User: The target is a pyridoxamine 5'-phosphate oxidase family protein from Pseudomonadota.

Target sequence: MAKLTSQALEAWNNHDERMVLTTTSQDNAPNSIWVICAKLINDDQFVIANNAFSKTLQNINLGSRGSLLYIAPERESYQVKGTLEYHTDGPIYDDMKIWLDPKFPGKGALVLNIEEVYYGAEQVV

Starting minibinder: GFDFDFDDPIMAEVFRKVMEEAEKNGGKFDNIDYDAIYKELSKDKSPEDRADLKDYVNFAKAYFQ

Folding the sequences together gives this model.
């Protein structure tokens, strides 16, 4: 499991509200959605709230890897790739329900375990 | 439009109905009858879809306060 670089972390702390989460079906069809409710844990895991996943959740349940794309000021774009874990109870889920604004459904907590980080076209992790 | 997506069609139905009701009310989101929206959208849905629908109507109500 990898960690964000200092530059990727600084960009994360200043990212635009909307991020793109991408998953794939078993036959490699991509599905991308905008997400706004995510938290970085220990610089090595993103937790993303499932507020209204459908095809995304199907892909997760079938073992999809994931990609999270975020952008910061000056168009500094980062893509993070890794493995996905989905939780509907337990400590990760409970923590998500604490940081998530209570108006959001928060049906489950999606963990993205960081494996690769890209700054534009350059792989930096 | 909104700054987040839903790939769940049920959430899309809810937001569509809220926008329709706001247009009838001069673009205003006060006085939307969320119970009526739930009742209308629930009548052709499975019990599992109705549970999701209830969560999504509650979210829209909080979002548009």
């Amino acid at each position: 499991m990898a960690k964000l670089t200092s530059q990727a972390l600084e960009a994360w702390n200043n990212h635009d509200e909307r991020m793109v989460l991408t998953t794939t079906s078993q036959d490699n069809a991509p599905n991308s959605i905008w997400v706004i409710c995510a938290k970085l844990i220990n610089d090595d895991q993103f937790v993303i709230a499932n507020n209204a996943f459908s095809k995304t959740l199907q892909n997760i349940n079938l073992g999809s890897r994931g990609s999270l794309l975020y952008i910061a000021p000056e168009r500094e774009s980062y893509q993070v790739k890794g493995t996905l874990e989905y939780h509907t109870d337990g400590p990760i889920y409970d923590d998500m329900k604490i940081w998530l604004d209570p108006k959001f459904p928060g049906k489950g907590a999606l963990v993205l375990n960081i494996e690769e980080v890209y700054y534009g076209a350059e792989q930096v992790v | 439009g909104f700054d987040f997506d839903f790939d769940d069609p049920i959430m899309a139905e809810v937001f569509r109905k809220v926008m329709e009701e706001a247009e009838k009310n001069g673009g205003k989101f006060d006085n939307i009858d969320y119970d009526a929206i739930y009742k209308e959208l629930s009548k052709d849905k499975s019990p599992e879809d109705r549970a999701d629908l209830k969560d999504y109507v509650n979210f829209a109500k909080a979002y548009f306060q």

Expert: The structures and binding effects that follow, however plausible, are computed rather than measured.

User: Up, down, or flat: predicted binding after Asp8→Pro + Asp52→Ala + Ala62→Val in the binder?

Expert: Far down, so the starting design remains the current lead. Its loop residue Asp8 shares a backbone hydrogen bond with target Ala52. On its third helix, Asp52 forms a salt bridge with target Lys107, and Ala62 grazes target Lys103. The mutant has no reliable placement. Proline lacks a backbone NH and alanine lacks charge, so either could contribute.

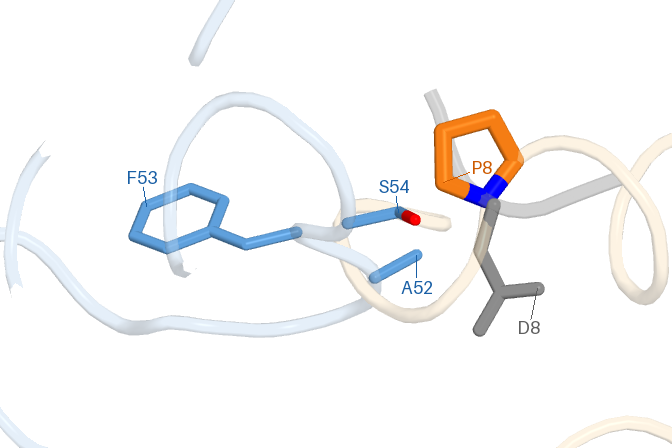
Asp8→Pro overlaid on the earlier pose near target Ala52, Phe53 and Ser54, with the old side chain gray, the new one orange and target residues blue. In every panel, a dashed line is a polar contact in that particular model; the discussion ignores those that don't recur across predictions.

User: Does Asp3→Ile + Phe15→Met do anything to predicted binding?

Expert: Yes, it strengthens it, and this becomes the current lead. Loop residue Asp3 lies against target Arg18 but near the like-charged Glu17; isoleucine only brushes target Arg18 and Trp34. Position 15, in the first helix, makes no lasting contact either way. Relieved repulsion may outweigh binder Asp5's lost hydrogen bond to target Trp34, though neither mutation is tested alone.

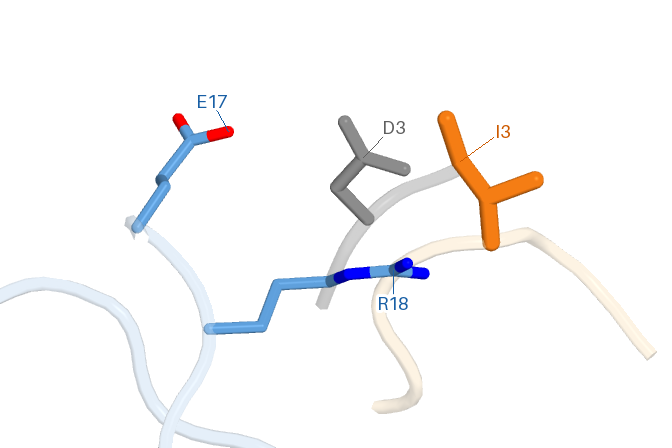
Asp3→Ile beside target Glu17 and Arg18.

User: If you tried Phe4→Pro on the current lead, what would you anticipate?

Expert: A steep predicted decline. Loop residue Phe4 rests on target Ile36, whereas the mutant finds no convincing pose. Proline removes the aromatic ring and restricts the backbone, and either might unsettle the loop.

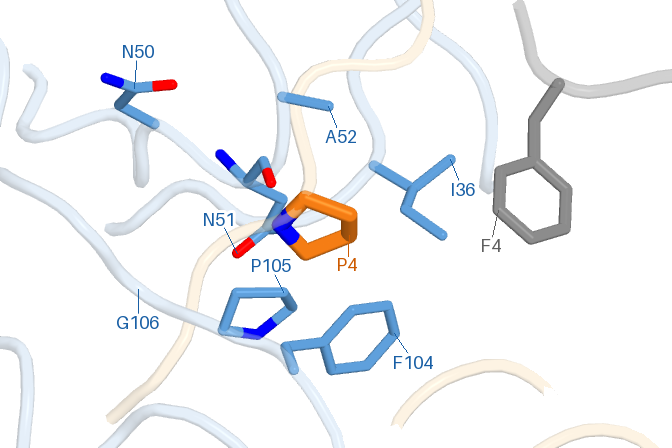
Phe4→Pro overlaid on the earlier pose near target Ile36, Asn51 and Phe104.

User: What happens if we go with Phe6→Leu + Phe59→Glu?

Expert: Predicted binding gets much weaker, with no dependable pose. Loop residue Phe6 hardly reaches target Ala52, but Phe59, on the third helix, lies against target Lys103, Phe104 and Pro105. Putting a charge on that largely nonpolar surface is a plausible cause, though leucine may share the blame.

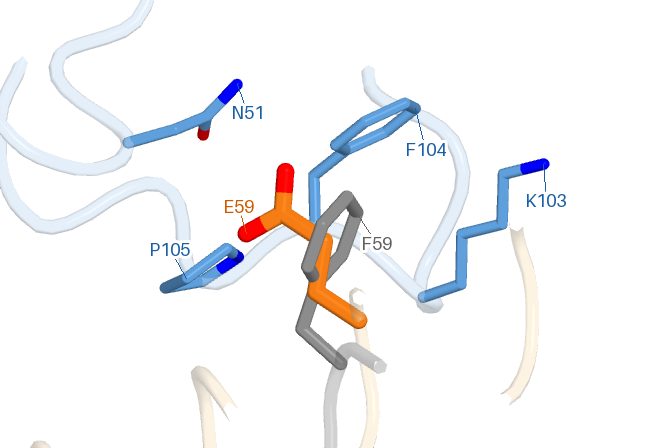
Phe59→Glu near target Lys103, Phe104 and Pro105.

User: Would Phe6→Gly make the binder better?

Expert: Probably, yes: predicted binding is far better, making this the current lead. Phenylalanine's slight touch on target Ala52 gives way to a backbone hydrogen bond with target Trp34. Binder Asp5 gains packing and a hydrogen bond at target Ile36, which binder Phe4 leaves, and binder Asp8 reaches target Ser54. Small, flexible glycine seems to let the loop settle against the target's strand.

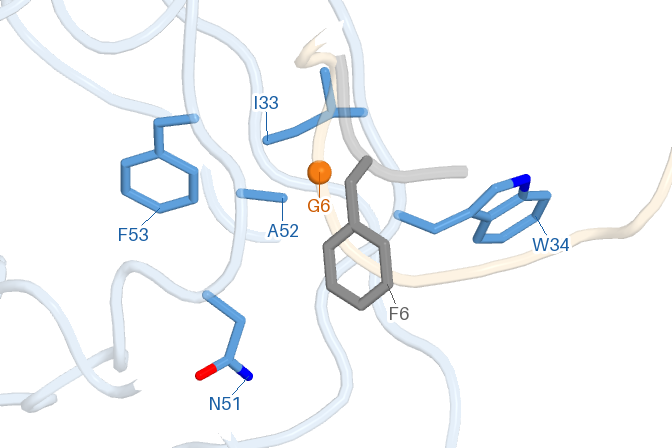
Phe6→Gly near target Ile33, Trp34 and Ala52.

User: Is binding lost with Asp52→Tyr + Phe59→Glu?

Expert: Yes, predicted binding declines sharply. Tyr52 still touches target Lys107 but cannot form aspartate's salt bridge. Glu59 keeps target Phe104 while losing Lys103 and Pro105, and binder Asp8, Met11 and Tyr63 also lose contacts. The third helix apparently gives up both charge pairing and nonpolar coverage.

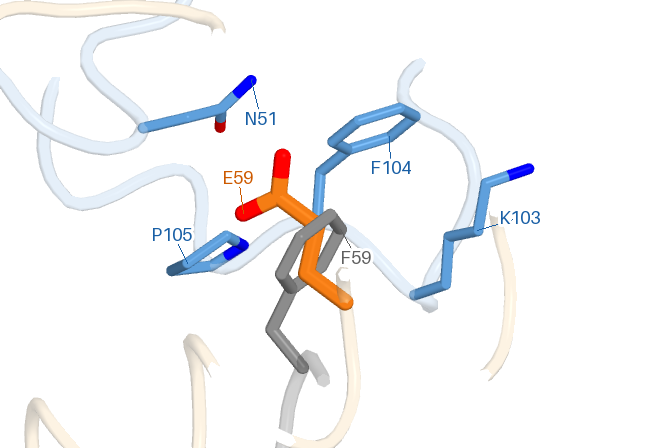
Phe59→Glu beside target Lys103, Phe104 and Pro105.

User: Up, down, or flat after Asp5→Val + Asp7→Glu + Met11→Gln?

Expert: Well down, by prediction. Loop residue Asp5 hydrogen-bonds to target Ile36 and Asn51; valine makes no lasting contact. Glu7 preserves aspartate's hydrogen bonds to target Asn31, Ala52 and Ser54 through Thr56. In the first helix, Gln11 only skims target Ala52, where methionine packs, and binder Gly6 loses its backbone bond. The damage appears to lie around position 7, but no single mutation can be blamed.

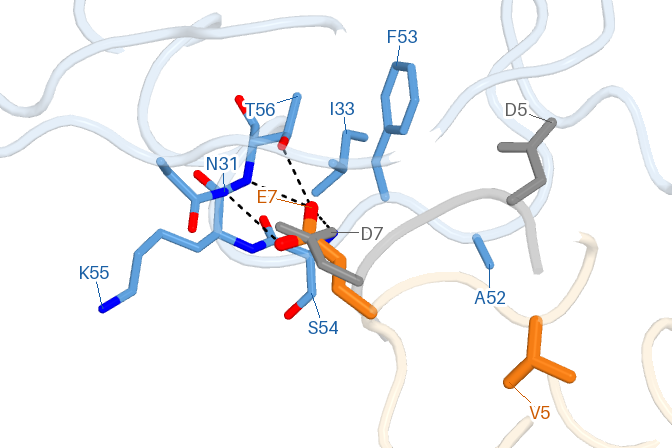
Asp7→Glu and Asp5→Val with target Asn31, Ile33 and Ala52 through Thr56.

User: Does Asp5→Phe do anything to binding?

Expert: Yes, it is predicted to strengthen it, giving a new current lead. Aspartate's hydrogen bonds go, but the ring keeps contact with target Ile36 and Asn51 and adds Ala52 and Phe104. Fitting this mostly nonpolar patch seems worth more than those bonds.

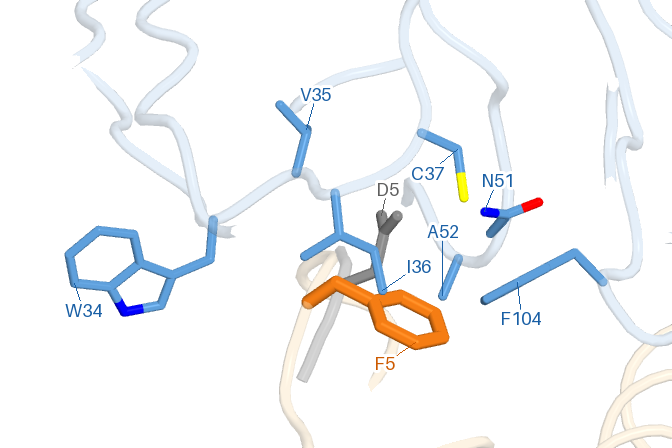
Asp5→Phe among target Ile36, Asn51, Ala52 and Phe104.

User: What would you anticipate from Asp7→Leu?

Expert: A large predicted decline, with no credible pose. Asp7 hydrogen-bonds to target Asn31 and Thr56 and to the backbone from Ser54 through Thr56. Leucine is similar in size, but its side chain cannot accept hydrogen bonds, which likely removes an anchor.

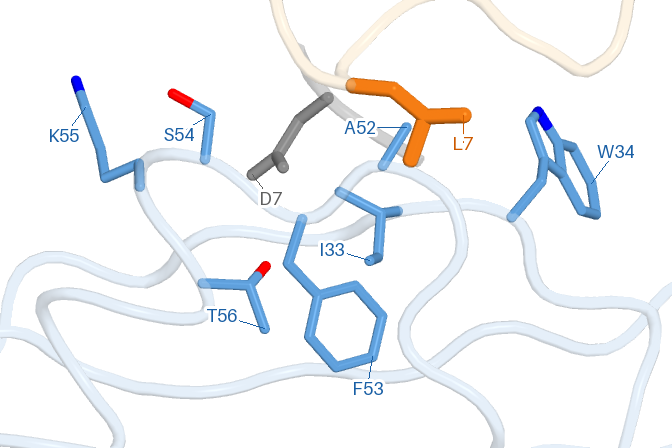
Asp7→Leu near target Ile33, Ser54, Lys55 and Thr56.

User: What happens with Phe5→His + Gly6→Lys + Ala62→Thr?

Expert: Predicted binding gets far weaker, and the placement becomes uncertain. Histidine makes position 5's nonpolar ring polar, lysine adds bulk where Gly6 bonds to target Trp34, and threonine enlarges the residue touching target Lys103. Any of these could contribute.

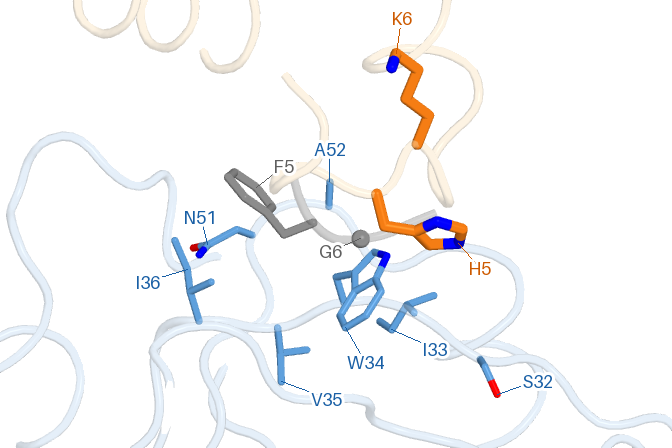
Phe5→His and Gly6→Lys near target Trp34, Ile36, Asn51 and Ala52.

User: Would Asp7→Ala + Pro9→Asp + Phe59→Leu make the binder better?

Expert: Probably not; it looks far worse in the prediction and has no trustworthy pose. Alanine removes Asp7's side-chain hydrogen bonds, and leucine replaces the ring against target Phe104. Pro9, in the first helix, only grazes target Ser54. The earlier leucine result makes position 7 a suspect, without clearing the others.

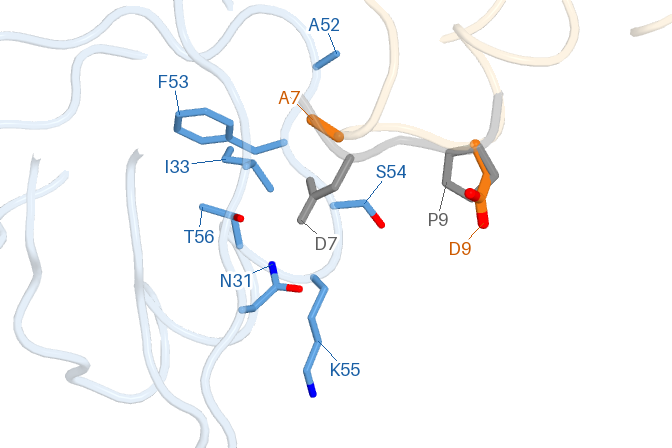
Asp7→Ala and Pro9→Asp overlaid on the earlier pose near target Asn31, Ser54 and Thr56.

User: Is binding lost with Phe59→Tyr?

Expert: No, it's predicted to be preserved, and the current lead stays. Tyrosine covers the same target residues, Lys103, Phe104 and Pro105, suggesting the ring tolerates a hydroxyl here. Binder Asp55 gains a contact with target Pro105, while binder Met11 and Tyr63 lose contacts.

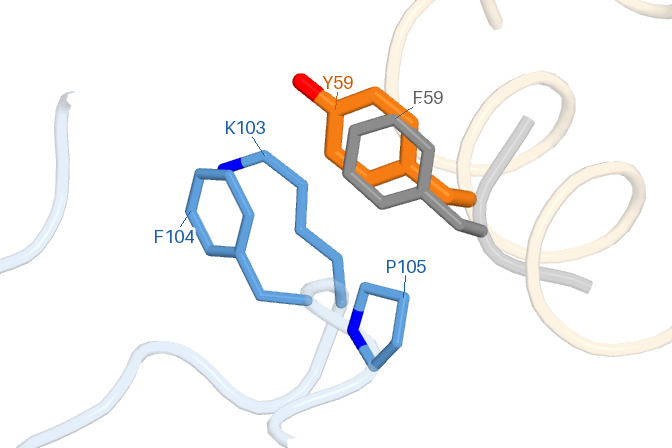
Phe59→Tyr against target Lys103, Phe104 and Pro105.

User: Up, down, or flat after Met11→Phe + Met15→Ile + Phe59→Tyr?

Expert: Up, by prediction, and all three mutations enter the current lead. Phe11 rests on target Ala52 as methionine does, Ile15 stays off the interface, and Tyr59 keeps target Lys103 and Phe104 but not Pro105. Binder Ile3 gains target Glu17 and Ile36, and binder Asp55 gains target Pro105. Tyr59 alone is neutral, so the first-helix changes probably matter, though the contacts don't show how.

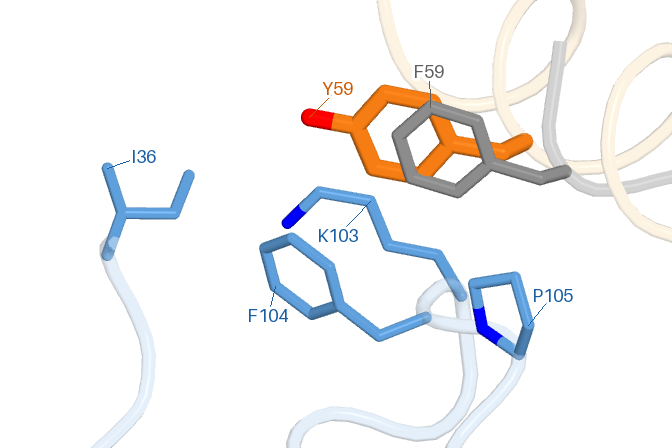
Phe59→Tyr near target Ile36, Lys103, Phe104 and Pro105.

User: Does Asp55→Asn + Ala62→Phe do anything to binding?

Expert: Yes, it weakens predicted binding. These third-helix positions still touch target Pro105 and Lys103, respectively, but binder Tyr56 loses target Lys107. Removing a negative charge near lysine or adding bulk at 62 might be responsible.

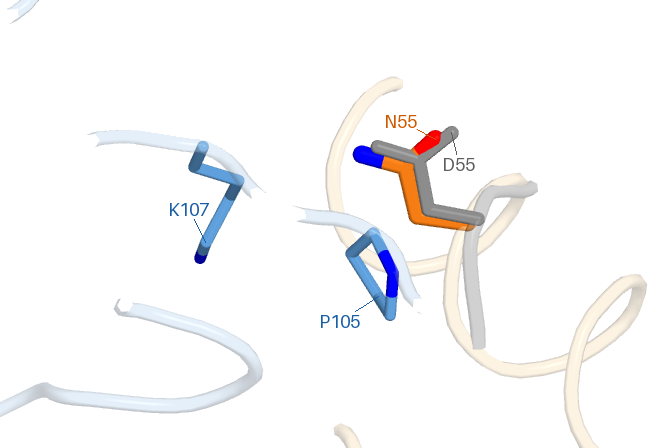
Asp55→Asn beside target Pro105 and Lys107.

User: If you tried Phe5→Tyr, what would you anticipate?

Expert: A large predicted decline. Tyrosine keeps all of phenylalanine's partners and adds target Trp34, while binder Ile3 loses target Glu17 and Ile36. The contacts hardly explain so big a drop; perhaps the hydroxyl is poorly accommodated in this nonpolar patch.

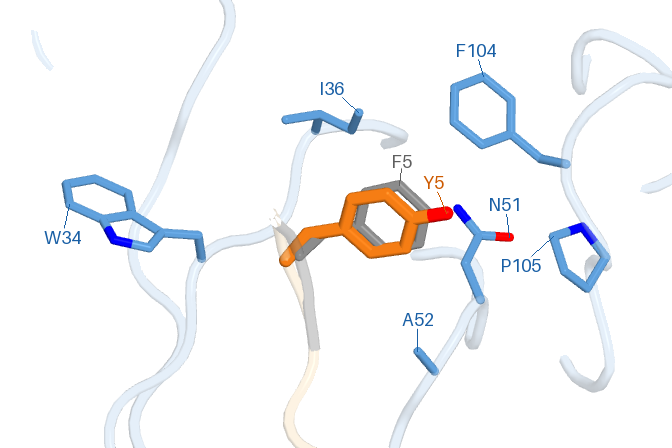
Phe5→Tyr among target Trp34, Ile36, Ala52 and Phe104.

User: What happens if we go with Phe5→Met + Asp8→Glu + Asp55→Glu?

Expert: Predicted binding gets much weaker. Met5 touches target Trp34 and Ile36 but abandons Asn51, Ala52 and Phe104. Glu8 keeps the backbone bond to target Ala52 and adds Phe53, while Glu55 trades target Pro105 for a salt bridge with Lys107. Those gains may not repay the lost ring, though the effects cannot be separated.

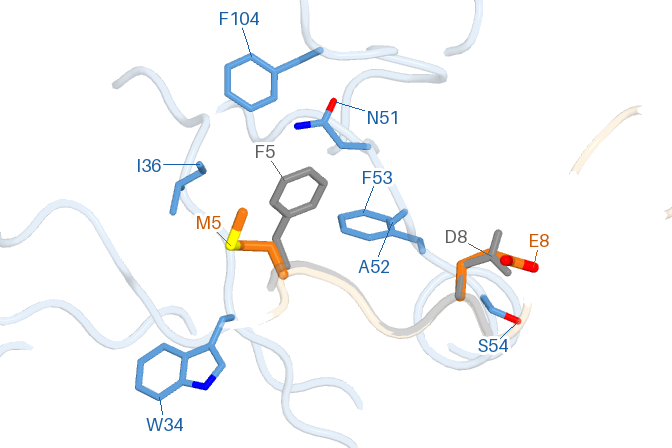
Phe5→Met and Asp8→Glu near target Trp34, Ile36, Ala52 and Phe53.

User: Would Asp7→Lys + Tyr56→Phe make the binder better?

Expert: Probably not; the prediction is far worse, with no settled pose. Lysine puts a long, positive side chain where aspartate accepts hydrogen bonds, a likely mismatch. Tyr56, on the third helix, touches target Ala52, Pro105 and Lys107; the cost of removing its hydroxyl alone is unknown.

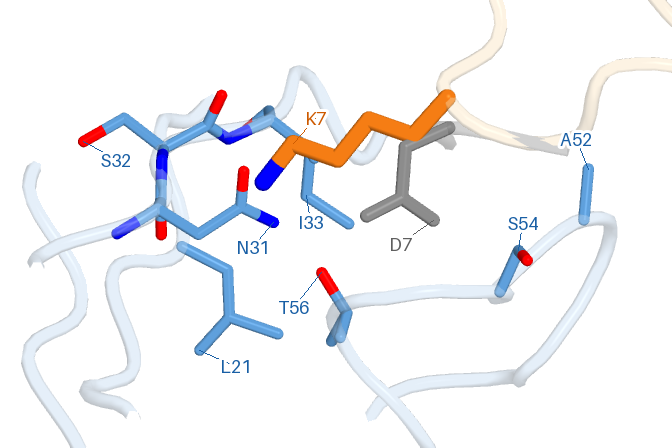
Asp7→Lys overlaid on the earlier pose near target Asn31, Ser54 and Thr56.

User: Is binding lost with Asp7→Glu + Asp55→Glu + Tyr59→Asp?

Expert: Yes, predicted binding falls steeply, and no reliable pose emerges. Glutamate lengthens both the hydrogen-bonding side chain at 7 and the one on target Pro105, while Asp59 removes the ring from target Lys103 and Phe104. Since Glu7 keeps its bonds in an earlier mutant, position 59 is a plausible, unproven culprit.

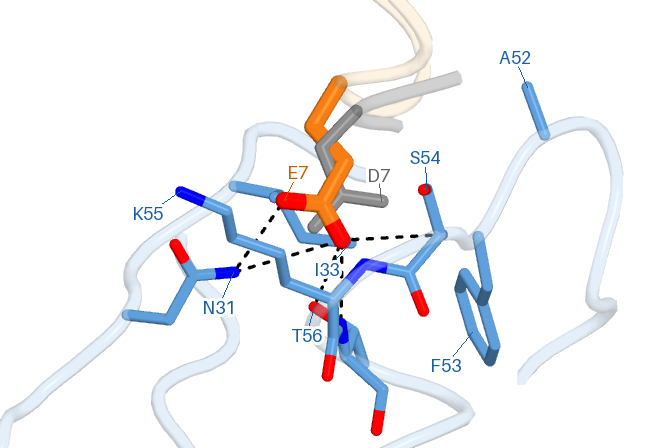
Asp7→Glu near target Asn31, Ser54, Lys55 and Thr56.

User: Up, down, or flat after Gly6→Ser?

Expert: Far down, by prediction. Serine hydrogen-bonds to target Ala52's backbone, but glycine's backbone bond to target Trp34 disappears, and binder Ile3 and Phe5 shift contacts toward Trp34. Even a small side chain seems to reposition the loop.

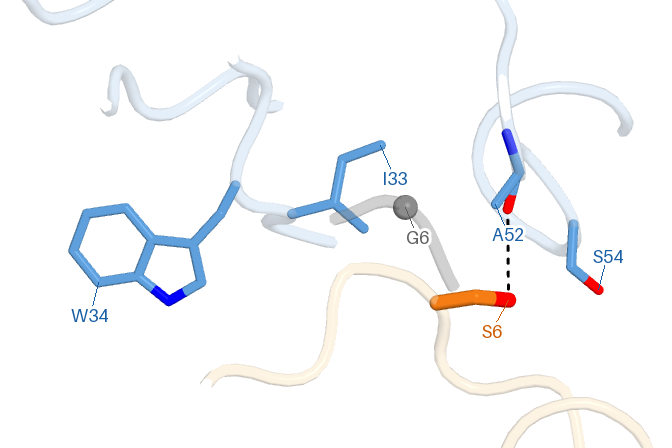
Gly6→Ser near target Ile33, Trp34 and Ala52.

User: Which design comes out best, and what does this target want?

Expert: The current lead from Met11→Phe + Met15→Ile + Phe59→Tyr, which also carries Asp3→Ile, Asp5→Phe and Phe6→Gly. Its predicted binding is far better than the starting design's, with a confidently modelled interface.

Final sequence: GFIFFGDDPIFAEVIRKVMEEAEKNGGKFDNIDYDAIYKELSKDKSPEDRADLKDYVNYAKAYFQ

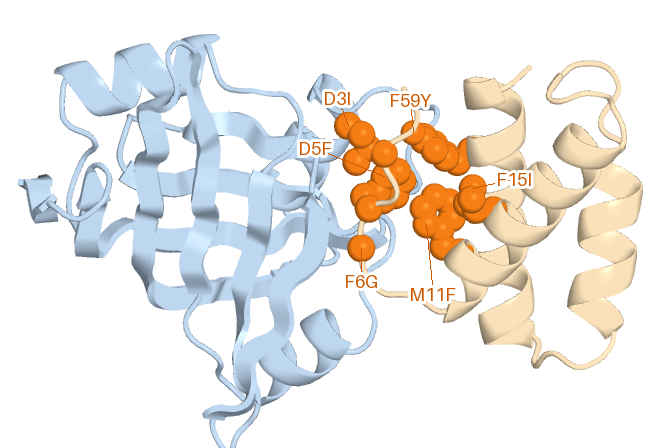
The final complex, with the target pale blue, the binder pale orange and side chains that differ from the start as orange spheres.

The predictions favor a closely fitted binder loop: phenylalanine at 5 against target Ile36, Ala52 and Phe104; glycine at 6 for backbone pairing with target Trp34; and aspartate at 7 for hydrogen bonds to target Asn31 and Ser54 through Thr56. Binder Asp8 adds a backbone bond to target Ala52.

With less direct evidence, they favor nonpolar residues at binder positions 3 and 11, aspartate at 52 facing target Lys107, and phenylalanine or tyrosine at 59 against target Lys103 and Phe104. Binder Asp55, Tyr56 and Ala62 complete that helix's contacts.

They argue against proline at 4, a hydroxyl on the ring at 5, a side chain at 6 and replacing aspartate at 7. Acidic residues at 59 also look best avoided, though they appear only alongside other mutations.